The target is ADP-ribose pyrophosphatase YjhB, a NUDIX family protein from Verrucomicrobiaceae.

Target sequence: MHPHIPTEARLASRVILIDEQDRVLFFRGTEPLTGKTFWLMPGGGLDTGESFEDAARRELYEETGITAPLSTCVWFRRHRHTWNGQDADQFERFFVARTRSTQAISGTNPDSYMSELRWWSLSELIDSTDDFAPRRIAHLLPAILRADFPELPIDCGV

Starting 92-residue minibinder: KVTLKQFLKKILGLSPDSDKSLKDLVKKFKKKLNSGEISASKLKRIKKSVPNTEENQEILRFINKVIRYVNGGFSMDSAVIINFMIGQLAKQ

Co-folded model of the target and the binder:
């Protein structure tokens, strides 16, 4: 039984993109008014008539240049936030994809500590005090790394 | 190859000969993007003028992301990705 898809929220897909070293790809964001930083997975909003799966594939390619097979939906979340003074309400579905970290992402900075794009290992996620979306990434990721996918998507929280 | 600077001059309505720095162009673009002043129809016209070649795939993906941002209303995730792509395209 899949969770109810809210009619008021912007619908988006996320990709838990995992490399050959079991690291997960995040982009760093900075809120322009507060300067608060956070980490966000590849993804974005659905086009009219688009499935969550097709949006996930399209956004992954557009943002990284990567094409990869997707899992079933493993997580979902409802996330309300403020961006540049505007309120947003977003419902997201998450899919797993695997790739190699050496696969070309144009202009990737190999110096990961200064990068707006970073591959994170589970141990780094556990030790980090940074903000991730979802915040519970370190708790939820082990099952995904073992390919122990849930029969129904899990609410991963904010 | 179509560069970030060439694209920014076009979308901001500036001459190809404009002497504005890339830093100034990026600042002006981000301001107009966040205020909703960037035209989706103009973005689409500029996209059509970019040859669909391997060397242009990065700028084409960027233009597509900007179009989605303008059409989809200022989402946090699109803004994060747009900032990342600007940084990558600016490094040359």
């Amino acid at each position: 039984m899949h969770p109810h898809i809210p009619t008021e929220a912007r619908l988006a897909s996320r990709v838990i993109l995992i490399d050959e070293q079991d690291r997960v790809l995040f982009f760093r964001g900075t809120e322009p008014l507060t300067g608060k930083t956070f980490w966000l997975m590849p993804g974005g909003g659905l086009d009219t008539g688009e499935s969550f799966e097709d949006a996930a594939r399209r956004e992954l390619y557009e943002e990284t240049g990567i094409t990869a097979p997707l899992s079933t939906c493993v997580w979902f979340r409802r996330h309300r936030h403020t961006w540049n003074g505007q309120d947003a309400d977003q419902f997201e579905r998450f899919f797993v994809a695997r790739t190699r970290s050496t696969q070309a992402i144009s202009g990737t900075n190999p110096d990961s500590y200064m990068s707006e794009l970073r591959w994170w290992s589970l141990s780094e996620l556990i030790d980090s005090t940074d903000d991730f979306a979802p915040r519970r990434i370190a708790h939820l990721l082990p099952a995904i790394l073992r390919a122990d996918f849930p029969e129904l998507p899990i609410d991963c929280g904010v | 190859k179509v560069t970030l600077k060439q694209f920014l001059k076009k979308i901001l309505g500036l001459s190809p000969d404009s002497d504005k720095s890339l830093k100034d162009l990026v600042k002006k673009f981000k301001k107009k993007l966040n205020s909703g002043e960037i035209s989706a129809s103009k973005l689409k016209r500029i996209k059509k003028s970019v040859p669909n070649t391997e060397e242009n795939q990065e700028i084409l993906r960027f233009i597509n992301k900007v179009i989605r941002y303008v059409n989809g209303g200022f989402s946090m995730d699109s803004a994060v990705i747009i900032n990342f792509m600007i940084g990558q395209l600016a490094k040359q």

All structures and binding outcomes here were computed, not measured in experiments.

## Candidate 1: F84V

The binder replacement F84V was predicted to stabilize the complex. In helix 5, phenylalanine had rested against the target's F27, E116 and L117. Valine kept F27 and E116, while the binder's Q88 picked up L117 and its R61 gained a hydrogen bond to the backbone of target Y61. The smaller side chain may have let the binder settle better. This became the current lead.

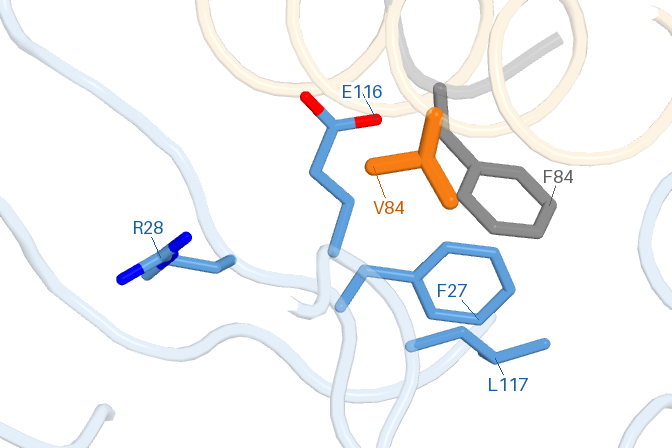
F84V beside target F27, E116 and L117, with the old side chain gray, the new one orange and target residues blue. The close-ups each come from a single predicted structure, whose polar contacts are dashed; only those that persist from model to model count as bonds in the text.

## Candidate 2: S35E and I81A

Engineered into the current lead, S35E and I81A tightened predicted binding greatly. Position 35, in helix 2, had no steady target contact either way. At 81, in helix 5, alanine gave up isoleucine's contact with target F27 but kept E63, and the binder's K65 gained a salt bridge to target E62. Reduced crowding at 81 seemed the likelier cause, though neither replacement was tested alone. Both were carried forward.

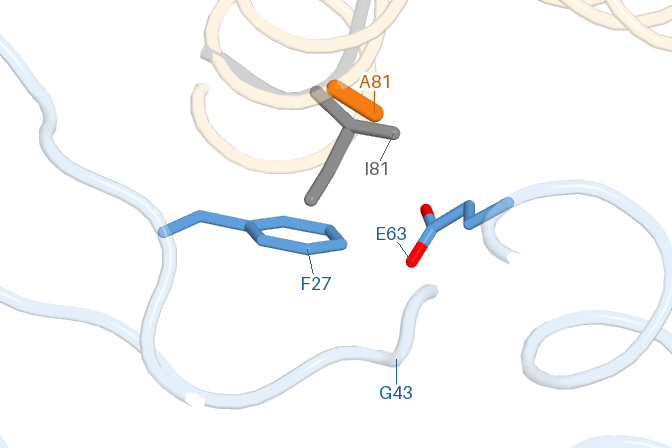
I81A near target F27, G43 and E63.

## Candidate 3: M76L and A81Q

Modelled with the target, the M76L and A81Q variant appeared to be a far weaker binder. Methionine, in helix 5, had reached the target's F38, L40, H81 and W83, whereas the shorter, branched leucine lost L40 and H81. Glutamine touched target F27, but the binder's V80 lost that contact. Either poorer reach at 76 or added bulk at 81 could have been responsible, and both replacements were dropped.

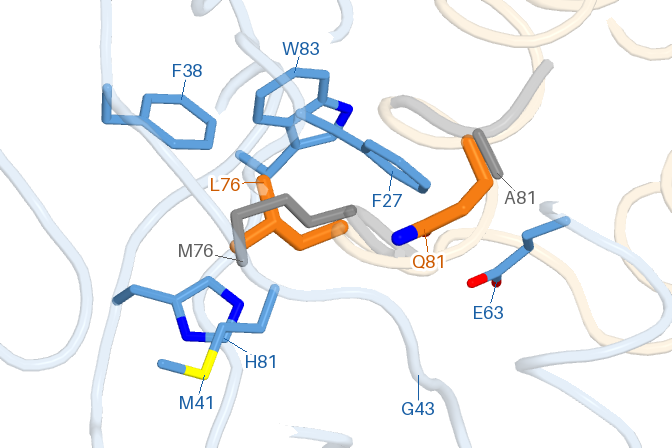
M76L and A81Q among target F27, F38, E63, H81 and W83.

## Candidate 4: R68D

R68D, placed in the current lead, shifted predicted binding sharply for the worse. Arginine, in helix 4, had formed salt bridges with the target's D47 and E62, despite lying near its positive R58. Aspartate lost those bridges and put a negative charge beside E62, probably turning attraction into repulsion. R68 stayed.

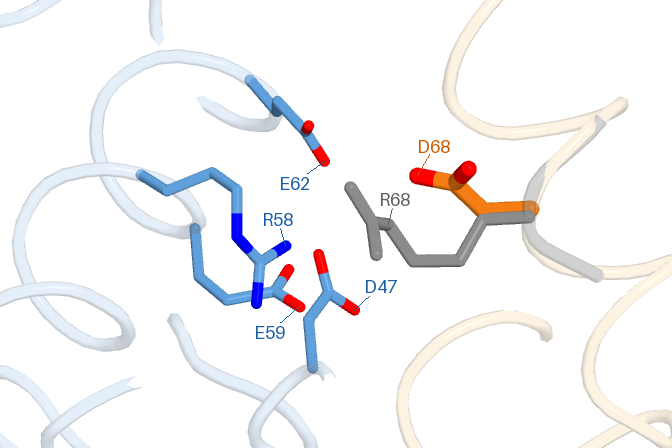
R68D near target D47, R58, E59 and E62.

## Candidate 5: R61Y and R68M

Together, R61Y and R68M were predicted to reduce affinity severely. The binder's R61, in helix 4, had hydrogen-bonded to the backbone of target Y61 and lain against E62 and G65. The variant could not be placed reliably, so its contacts were unknown. Removing both positive charges from an acidic patch was a plausible cause, and the pair was discarded.

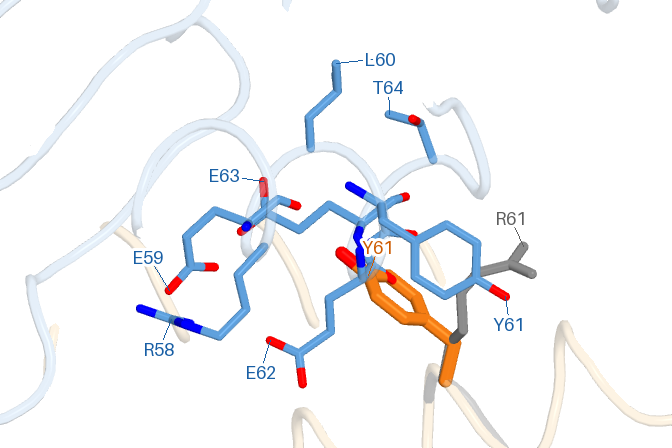
R61Y near target Y61, E62 and E63, with the variant laid onto the earlier design's pose.

## Candidate 6: V80I and K91L

For V80I with K91L, the computed verdict was roughly neutral for binding. Both sat in helix 5. Isoleucine kept valine's contacts with the target's F27, G29 and F38 and traded L40 for W83, suggesting room for a slightly larger hydrophobic residue. K91 had only grazed target I105, and leucine made no lasting contact. The current lead stood.

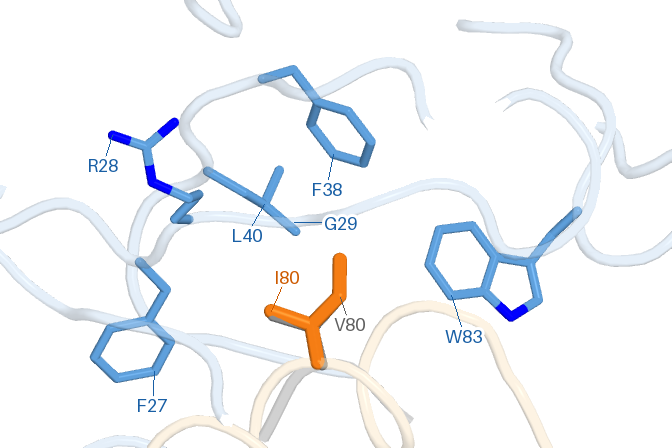
V80I among target F27, G29, F38, L40 and W83.

## Candidate 7: M76L and Q88K

M76L with Q88K was predicted to destabilize the complex greatly. Leucine kept the target's F38, H81 and W83 but again missed L40. At 88, in helix 5, lysine touched target L117 just as glutamine had. The recurrence of M76L cast suspicion on it, although the small contact change did not explain so large a drop. Neither was kept.

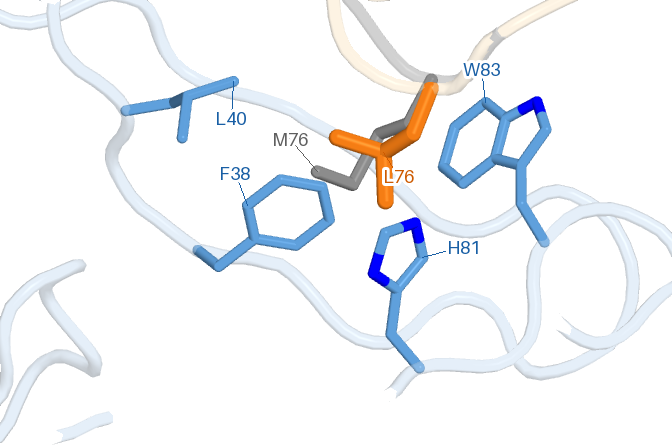
M76L beside target F38, L40, H81 and W83.

## Candidate 8: V84I

Built into the current lead, V84I loosened predicted binding. Valine was by then touching the target's F27 and L117, and isoleucine added E116. Touching more of the target did not help. As with the original phenylalanine, the site seemed to disfavor anything larger than valine, which was retained.

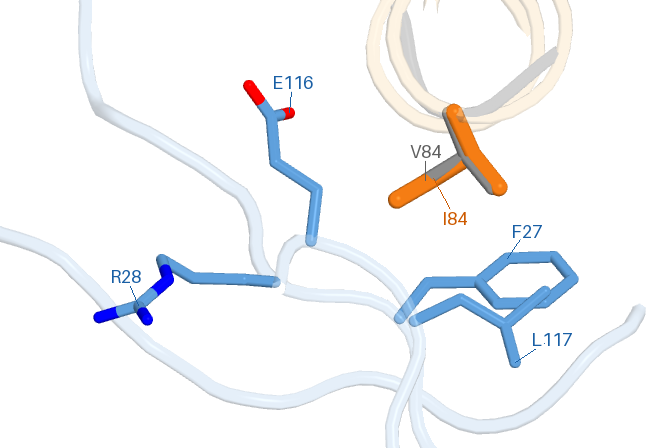
V84I beside target F27, E116 and L117.

## Candidate 9: A81Y

The A81Y variant looked like a far weaker binder in the model. Alanine had touched only target E63. Tyrosine also reached F27, L40, P42 and G43, and hydrogen-bonded to R14 and the backbone of M41 and G43, while the binder's V84 lost target L117. The ring may have wedged helix 5 out of its preferred seat, at a cost the new bonds could not repay. A81 stayed.

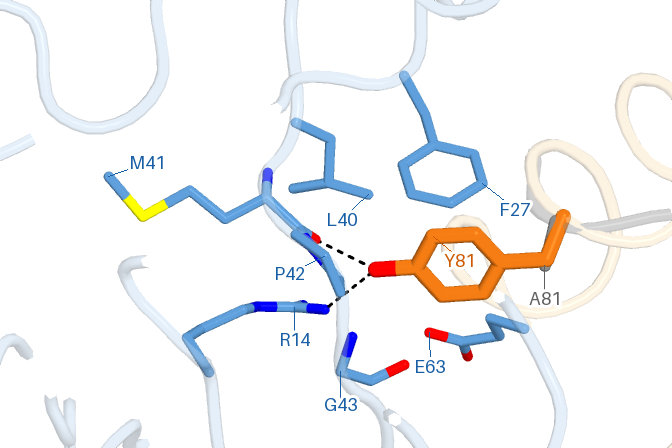
A81Y among target R14, F27, L40, M41, P42, G43 and E63.

## Candidate 10: R68K and M76P

R68K and M76P, introduced together, moved predicted binding strongly in the unfavorable direction. Lysine preserved the charge and the bridge to target D47 but exchanged E62 for E59. Proline retained only target W83 from methionine's hydrophobic patch. That lost packing could explain much of the drop, but the effect of lysine was not isolated. Both were dropped.

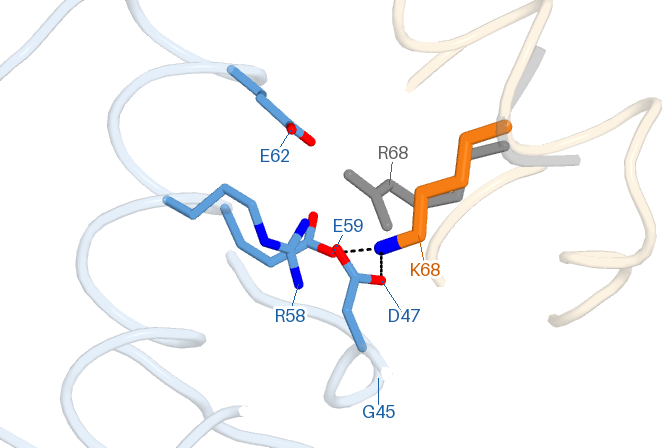
R68K near target D47, R58, E59 and E62.

## Candidate 11: V80I and V84F

V80I with V84F was a strongly affinity-reducing combination in the prediction. Isoleucine kept valine's partners and added target W83. Phenylalanine added target I105, while the binder's Q88 lost L117. Since V80I had been tolerated in candidate 6 and larger residues at 84 had fared worse, V84F was the likelier cause. The current lead was unchanged.

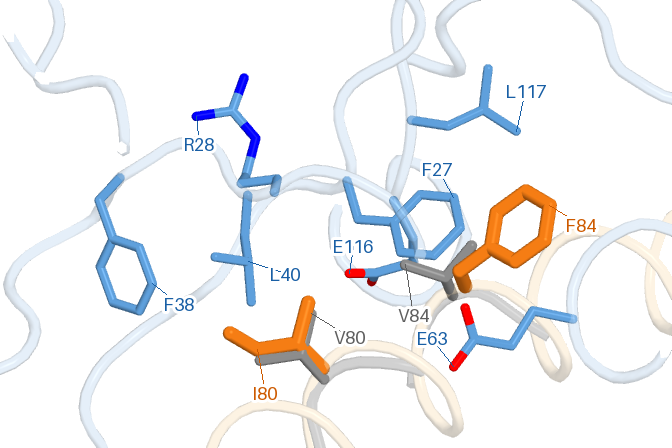
V80I and V84F near target F27, F38, L40, E116 and L117.

## Candidate 12: M76P and V84F

The computed verdict on M76P with V84F was strongly destabilizing for binding. Proline lost the target's F38 and L40. Phenylalanine added target E63 and I105, and the binder's Q88 again lost L117. Too little reach at 76 and too much bulk at 84 may both have contributed. Neither was carried forward.

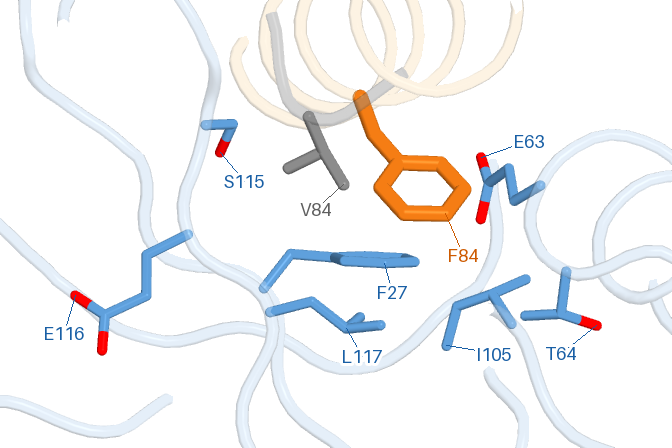
V84F among target F27, E63, I105, E116 and L117.

## Candidate 13: F74V

F74V was predicted to leave the complex about as stable as before. This loop phenylalanine had only brushed target W83, and valine made no steady contact, so the ring probably contributed little. F74 remained.

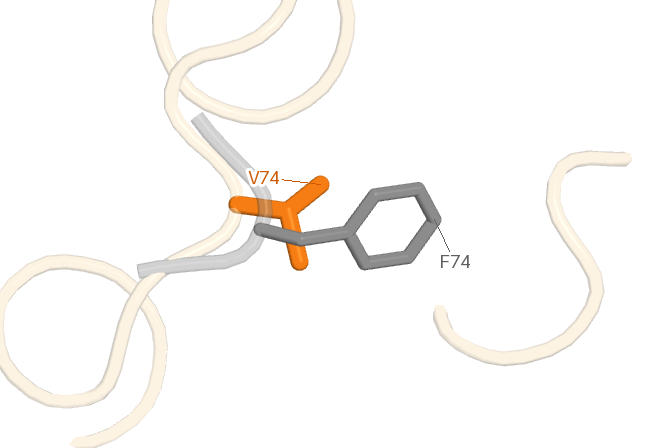
F74V, with no target residue close enough to be drawn.

## Candidate 14: V66A and A79W

Added to the current lead, V66A and A79W tightened predicted binding. Position 66, in helix 4, made no steady target contact before or after. At 79, in helix 5, tryptophan touched target W83 as alanine had, presumably offering it a much broader surface. The binder's K27, N64 and D77 also gained contacts with target Y113, E62 and R14, respectively, although its M76 lost L40. The replacements were not separated, and both entered the new lead.

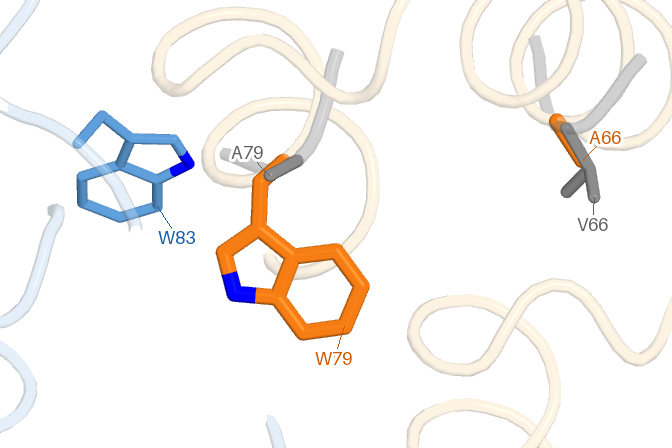
A79W and V66A, with target W83.

## Candidate 15: K65N

Modelled in the complex, K65N appeared to bind far more weakly. Lysine, in helix 4, had formed salt bridges with the target's E59 and E63. The shorter, neutral asparagine offered only a hydrogen bond to the backbone of E62, and the gains at binder K27 and N64 disappeared. This acidic patch seemed to need a long, positive side chain, so K65 stayed.

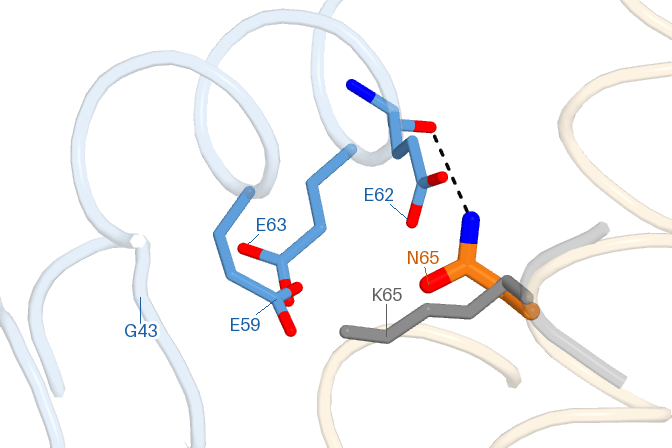
K65N near target E59, E62 and E63.

## The final design

Candidate 14 was the overall best. It carried S35E, V66A, A79W, I81A and F84V, and was predicted to bind far better than the starting design.

Final sequence: KVTLKQFLKKILGLSPDSDKSLKDLVKKFKKKLNEGEISASKLKRIKKSVPNTEENQEILRFINKAIRYVNGGFSMDSWVAINVMIGQLAKQ

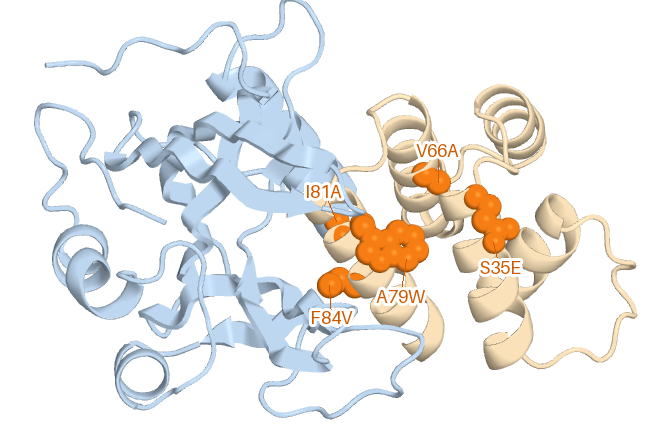
The whole final complex, with the target pale blue, the binder pale orange and side chains that differ from the start as orange spheres.

The predictions favored long, positive residues on binder helix 4, with K65 facing target E59 and E63, R68 facing D47 and E62, and R61 alongside. On helix 5, they favored methionine at 76 and tryptophan at 79 against target W83, and valine or isoleucine at 80 against F27 and F38, though the evidence for these came from paired replacements. The binder's D77 bridged to target R10 and R14 but was never varied.

Near target F27, the predictions favored small residues: alanine at 81 and valine at 84. They argued against extra bulk there, even when it added contacts, against removing or reversing the positive charges on helix 4, and, less certainly, against leucine or proline at 76.